Changing a nanobody against a DUF6578 protein, step by step

The starting design is a 118-residue nanobody set against a DUF6578 domain-containing protein from Nocardiopsis. Its CDR3 loop supplies most of the interface, lying across target helices and then running alongside a strand, while CDR1, CDR2 and parts of the framework touch the surface nearby.

Target sequence: MRTGTAKGTAVVWVESLRLQCCGDPFSVGAQVEWYLLPAEPGDRAWLGEILDRRTLAGITHRQEHHAGSQEPEAVAGTVRRIRVVRCRYAEVRGSAQRALRPVPESTELAEASHVHGWESSAEGAQVVGYLVDLETAD

Starting nanobody: EVQLVESGGGLVQPGRSLTLSCAASGFDLDEYIFGWYRQAPGKQRELVAAIGSTGSNYADSVKGRFTISRDNAKNSIYLQMNSLRPEDTALYYCAAFDAERPSIIAYWGQGTQVTVSS

Here is the predicted structure of the unmutated complex.
Amino acid sequence: MRTGTAKGTAVVWVESLRLQCCGDPFSVGAQVEWYLLPAEPGDRAWLGEILDRRTLAGITHRQEHHAGSQEPEAVAGTVRRIRVVRCRYAEVRGSAQRALRPVPESTELAEASHVHGWESSAEGAQVVGYLVDLETAD
Amino acid sequence: EVQLVESGGGLVQPGRSLTLSCAASGFDLDEYIFGWYRQAPGKQRELVAAIGSTGSNYADSVKGRFTISRDNAKNSIYLQMNSLRPEDTALYYCAAFDAERPSIIAYWGQGTQVTVSS
């Protein structure tokens, strides 16, 4: 339960494709106002295809980009840490369509001071998202 | 079943224009983020443009020259490529990502070749 003026911390999952299509670059130290949704068990289930248990357990929120009329208020915060998440994808065996899914053991995390969504691949591992430590003013 | 089919590639001279099309059979375009990727020989695959329901954006190397768009009525995604350069030569792919969980499944076409040379 929030008390209005209490500071908090959040570890936020940010989708690279949402940043690429529709979001703004950000840096460590920057002030941001983001729509955040608490990470639900369903979110943790699909993120577990990318992240190991230890990393996944630390996630508190995911960023939401839908700014509809019924969205919760944006949360103001300061970016304290950014980890870039890369993983490889492999074709789903026997699929009639060309579908790719993450290869869990290929996941790599790397620190960054600034991100824009267009960070280059490393050895075939593509940026899929970011873990952002956010200090909230709430 | 869903399927992505690219078309419109070809051989063009530097400075000319080309439009790529991606027929997105079985997709509700509003439920997906689409990207155009390219891969040149000996290079890693790179995203050049992405489009979602609320916006679009581009890699620095193509800003001002390429435009991504979508047409819900035709269920298609386009890449308008202007002022083409030899370094734009690549196999171009359309990809689709579920907007709610874009990191889990990527649907991918077979690609269409663009060659820019004299």

Numbering runs sequentially along each chain and follows no antibody scheme. The structures and binding outcomes here are all computed predictions, not measurements.

In CDR3, binder R101 and I104 rest against target W46, and S103 hydrogen-bonds to target E15. Binder residues 105 to 108 follow the target's Q97 to R101 stretch, joined to it by backbone hydrogen bonds. Elsewhere, binder I33, A50 and N57 gather around target C21, and binder L47 and A59 meet target W118. Each step alters the best design so far, called the parent.

The S103→M change seems to do nothing to predicted binding. Serine's hydrogen bonds to target E15 and the V128 backbone disappear, while methionine reaches the hydrophobic side chains of target W46, L47, I50 and V128. The new packing may simply offset the lost polar contacts. The parent stays.

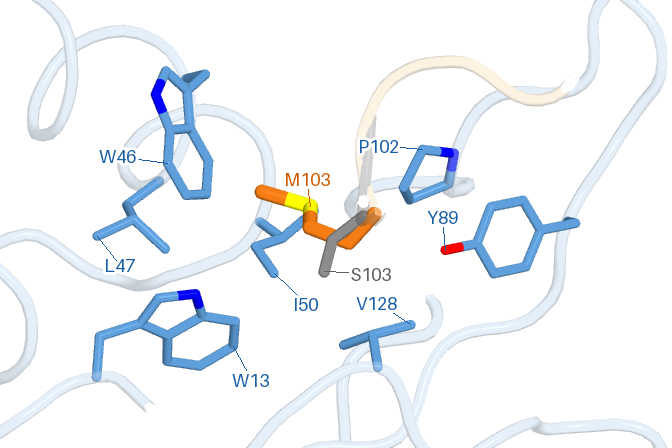
S103→M, with the old side chain in gray, the new one in orange, and target residues including W46, L47, I50 and V128 in blue. Only one of the repeated predictions is pictured each time, with dashes for its possible hydrogen bonds; the text counts only contacts that most of the models share.

In this binder, E100→R + A106→S boosts predicted binding. Position 100 only grazes the target with either side chain, and position 106 keeps its backbone hydrogen bond to target L100. Binder W108 gains packing against target R98, while S103 loses its bond to the target V128 backbone. These contacts do not clearly explain the gain, and neither change can take the credit alone. Both are carried forward.

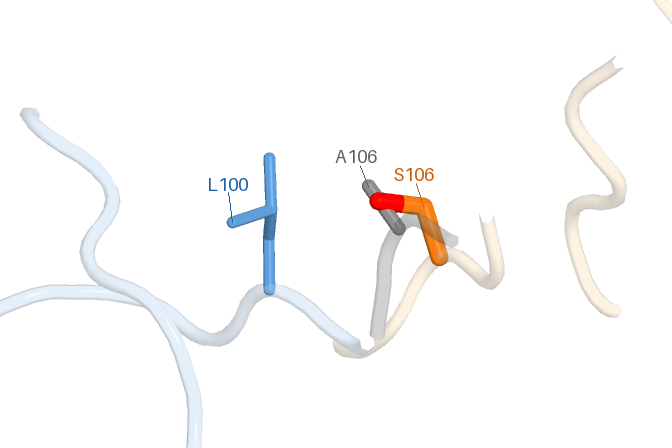
A106→S beside target L100.

With I51→F + A59→I on the binder, predicted binding is level with the parent. Position 51 goes from brushing target C21 to having no lasting contact, and isoleucine at 59 leans on target W118 just as alanine does. The extra hydrophobic bulk in CDR2 finds no new partner, and the pair is dropped.

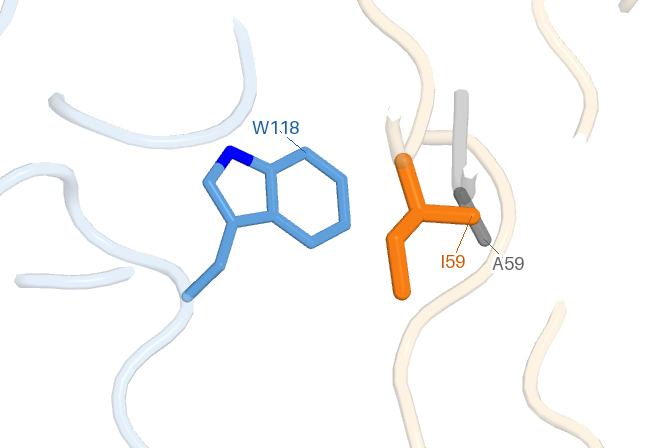
A59→I beside target W118.

As a result of R101→F, modelled affinity is neither gained nor lost. The binder's arginine lies against target W46; phenylalanine keeps that contact and extends to target D43, L47 and R62. Binder R100 also settles against R62. Touching more residues is evidently not enough here, and arginine stays.

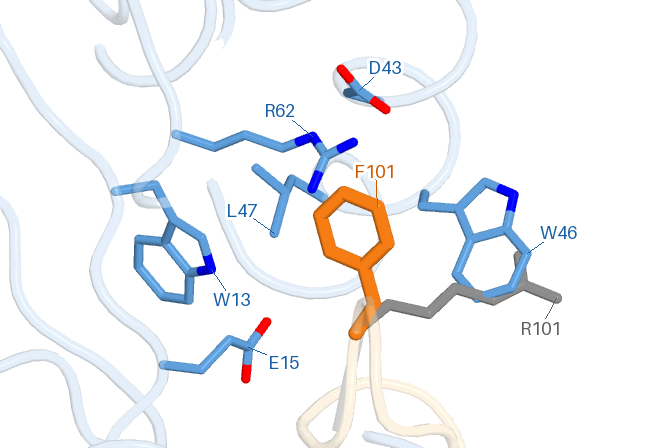
Binder R101→F among target D43, W46, L47 and R62.

I104→E is predicted to make the nanobody bind better. Isoleucine sits against target W46, E49 and I50, whereas glutamate keeps only the W46 packing and brings a negative charge near E49. Locally that looks unpromising, but contacts appear elsewhere: binder R101 forms a salt bridge with target D43, the binder R100 backbone hydrogen-bonds to target R18, and framework Q44 bonds to target S121. The benefit may therefore come from how the nanobody settles as a whole. E104 joins the parent.

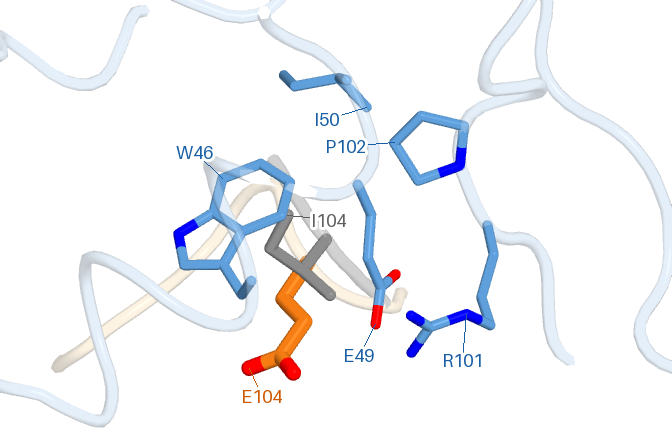
I104→E near target W46, E49 and I50.

Set against this parent, the G52→A + S103→G variant is predicted to bind better. Position 52 remains at the fringe of target C21 and C22. Glycine at 103 gives up serine's side-chain contacts but keeps the backbone hydrogen bonds to target E15 and Y89. Binder I33 gains packing on target R18, while the recently gained bonds from binder Q44 and R100 disappear. Glycine's flexibility might ease the loop into place, though its effect cannot be separated from alanine's. Both changes are kept.

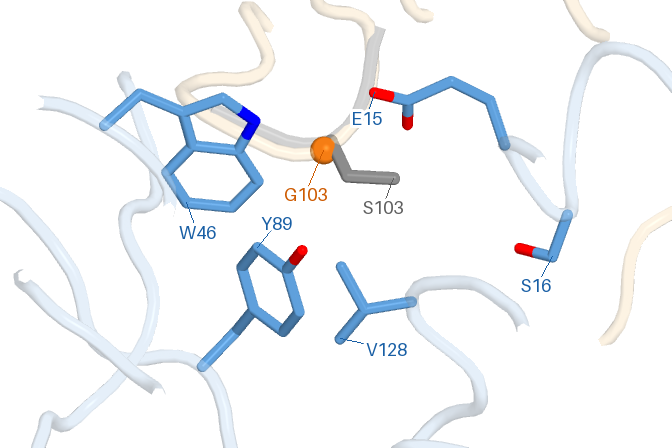
S103→G with target E15, W46, Y89 and V128.

The Y107→F change seems to make no difference to computed binding. Either ring lies against target Q97 and A99, which suggests that the ring does the work and tyrosine's hydroxyl adds little. The parent keeps tyrosine.

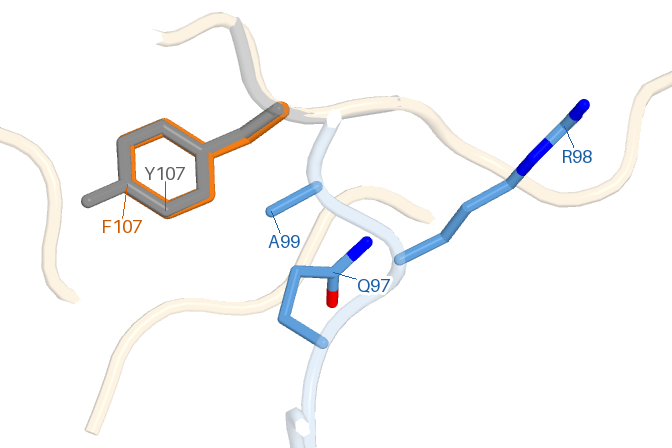
Y107→F beside target Q97, R98 and A99.

In this binder, S53→D + Y58→Q does not alter predicted binding. Serine 53 has no stable partner, while aspartate forms a salt bridge with target R18, and neighbouring binder T54 hydrogen-bonds to the same arginine. Position 58 only skims target W118 either way. Charged groups must shed water to pair up, a cost that may cancel the benefit. Neither change is kept.

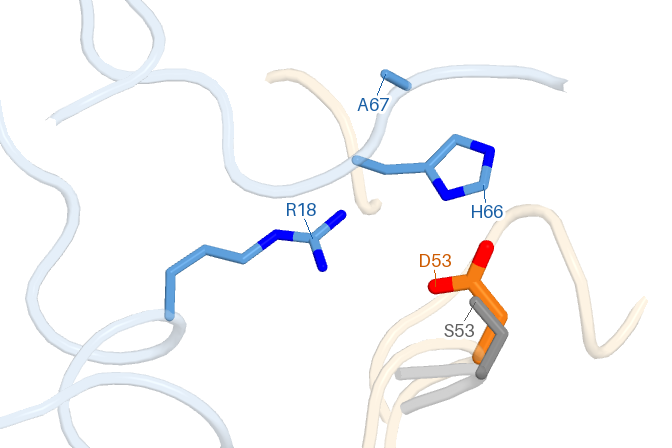
S53→D with target R18, H66 and A67.

Putting E31→L + R101→Y on the binder leaves modelled binding flat. Position 31 has no settled contact before or after. Tyrosine at 101 covers target G42, D43 and W46 but cannot make arginine's salt bridge to D43. Binder Q44 regains its bond to target S121, and binder R100 stops packing on target R62. As with phenylalanine, an aromatic ring seems an even trade at 101, so the parent stands.

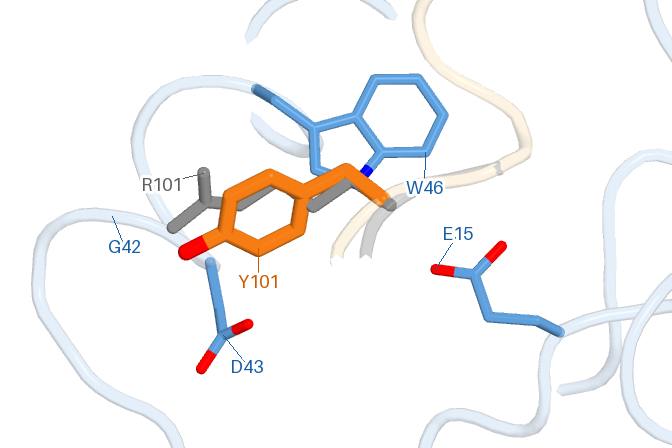
Binder R101→Y near target G42, D43 and W46.

As a result of I105→D + Y107→W, predicted affinity falls. Aspartate forms a salt bridge with target R101 but gives up isoleucine's packing on target A99. Tryptophan loses tyrosine's seat on target Q97 and A99 and only brushes R98. The backbone hydrogen bonds from binder L4 and W108 to target Q97 also go. Uncovering A99 is a plausible cause, but this step cannot divide the blame. Both changes are discarded.

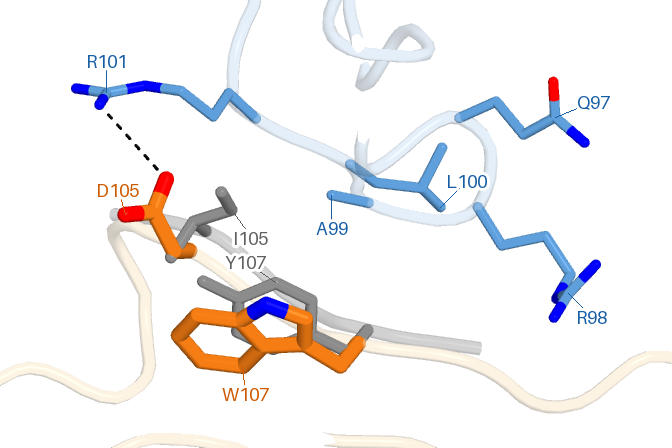
I105→D + Y107→W along target Q97 to R101.

With S106→I, the nanobody is expected to bind no differently. The backbone hydrogen bond to target L100 survives, and isoleucine adds packing on target Y89 and L100. Binder R45 and G109 gain hydrogen bonds to target Q126 and R98 respectively, while binder L47 loses contact with target Q20. There appears to be room for a larger side chain but no net reward, and serine remains.

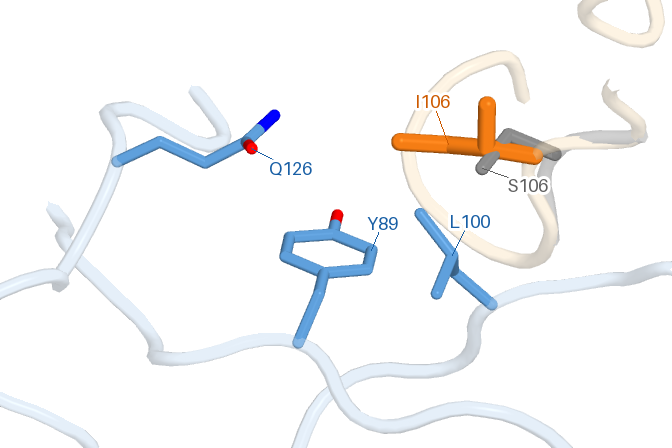
S106→I with target Y89, L100 and Q126.

Compared with the parent, the Y58→R variant comes out equivalent in predicted binding. Arginine, like tyrosine and glutamine before it, makes only glancing contact with target W118. This position seems too peripheral for its chemistry to matter much, and the change is not taken up.

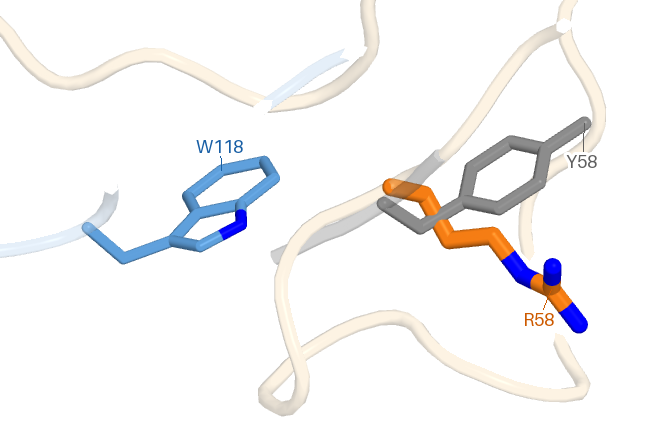
Y58→R beside target W118.

The I105→D change on its own seems to hurt predicted binding badly. Aspartate again pairs with target R101, but isoleucine's packing on both A99 and R101 is gone, as are the bond from binder L4 to target Q97 and the contact of binder R100 with target R62. An arginine has a long hydrocarbon stem as well as a charged tip, and together with alanine it probably offers a surface better suited to a hydrophobic partner. The parent keeps I105.

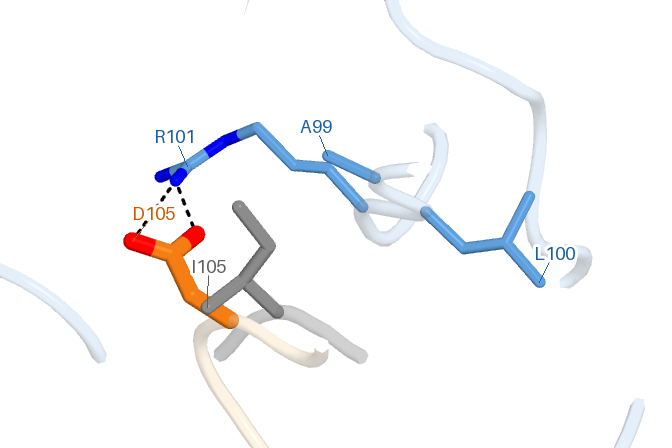
I105→D with target A99, L100 and R101.

In this binder, E104→M + I105→D sharply reduces modelled binding. Methionine packs against target W46 and E49 and removes the like-charge pairing with E49. Aspartate once more trades packing for a salt bridge with target R101, and binder L4 and W108 lose their bonds to target Q97. Since I105→D alone causes a large drop, it is the likely culprit, and methionine does not rescue it. The pair is rejected.

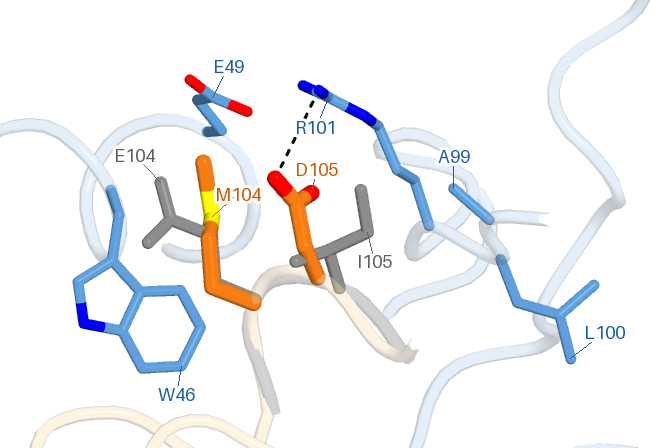
E104→M + I105→D with target W46, E49, A99 and R101.

With G103→W + S106→L on the binder, predicted binding is far below the parent's. Tryptophan hydrogen-bonds to target S16 and presses against W46, Y89, Q126 and V128, but glycine's backbone bond to target E15 is lost. Leucine touches target Y89 and L100 much as isoleucine does. Binder L4 and R100 lose their contacts with target Q97 and R62. Because isoleucine is tolerated at 106, suspicion falls on the rigid tryptophan, which may displace the loop where flexible methionine can adapt, though neither change is tested alone. The parent stays.

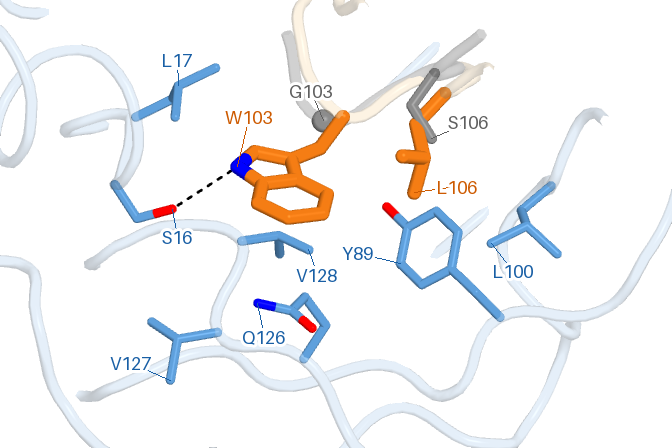
G103→W + S106→L among target S16, Y89, L100, Q126 and V128.

The best design overall carries G52→A + E100→R + S103→G + I104→E + A106→S. It is predicted to bind far better than the start, and its interface is modelled with confidence.

Final nanobody: EVQLVESGGGLVQPGRSLTLSCAASGFDLDEYIFGWYRQAPGKQRELVAAIASTGSNYADSVKGRFTISRDNAKNSIYLQMNSLRPEDTALYYCAAFDARRPGEISYWGQGTQVTVSS

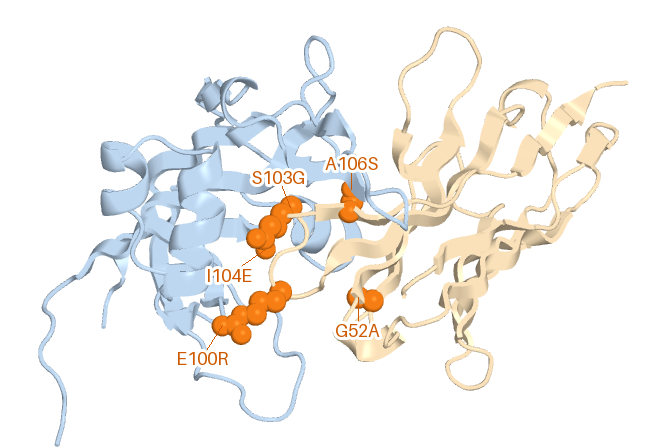
The final complex, with the target in pale blue, the binder in pale orange, and side chains that differ from the start as orange spheres.

Against this target, the predictions favor a CDR3 held by its backbone: binder 103 bonds to target E15 and Y89, 106 to L100, and 108 to Q97 and R98. The clearest side-chain preference is for hydrophobic isoleucine over aspartate at 105, against target A99 and R101. Beside it, tyrosine or phenylalanine serves at 107. Near target W46, glutamate is favored over isoleucine at binder 104, and binder 101 accepts arginine or an aromatic ring. Binder G103 with A52, and R100 with S106, are supported only as pairs, with R100 reaching target E40 in the final model.

Binder I33, L47, A50, N57 and A59 cover the patch around target C21 and W118, where the larger side chains tried nearby at 51 and 59 bring no gain. The predictions argue against aspartate at 105 and, less certainly, tryptophan at 103 or 107. They favor preserving the backbone bonds and the packing on target A99 over adding a salt bridge or more bulk.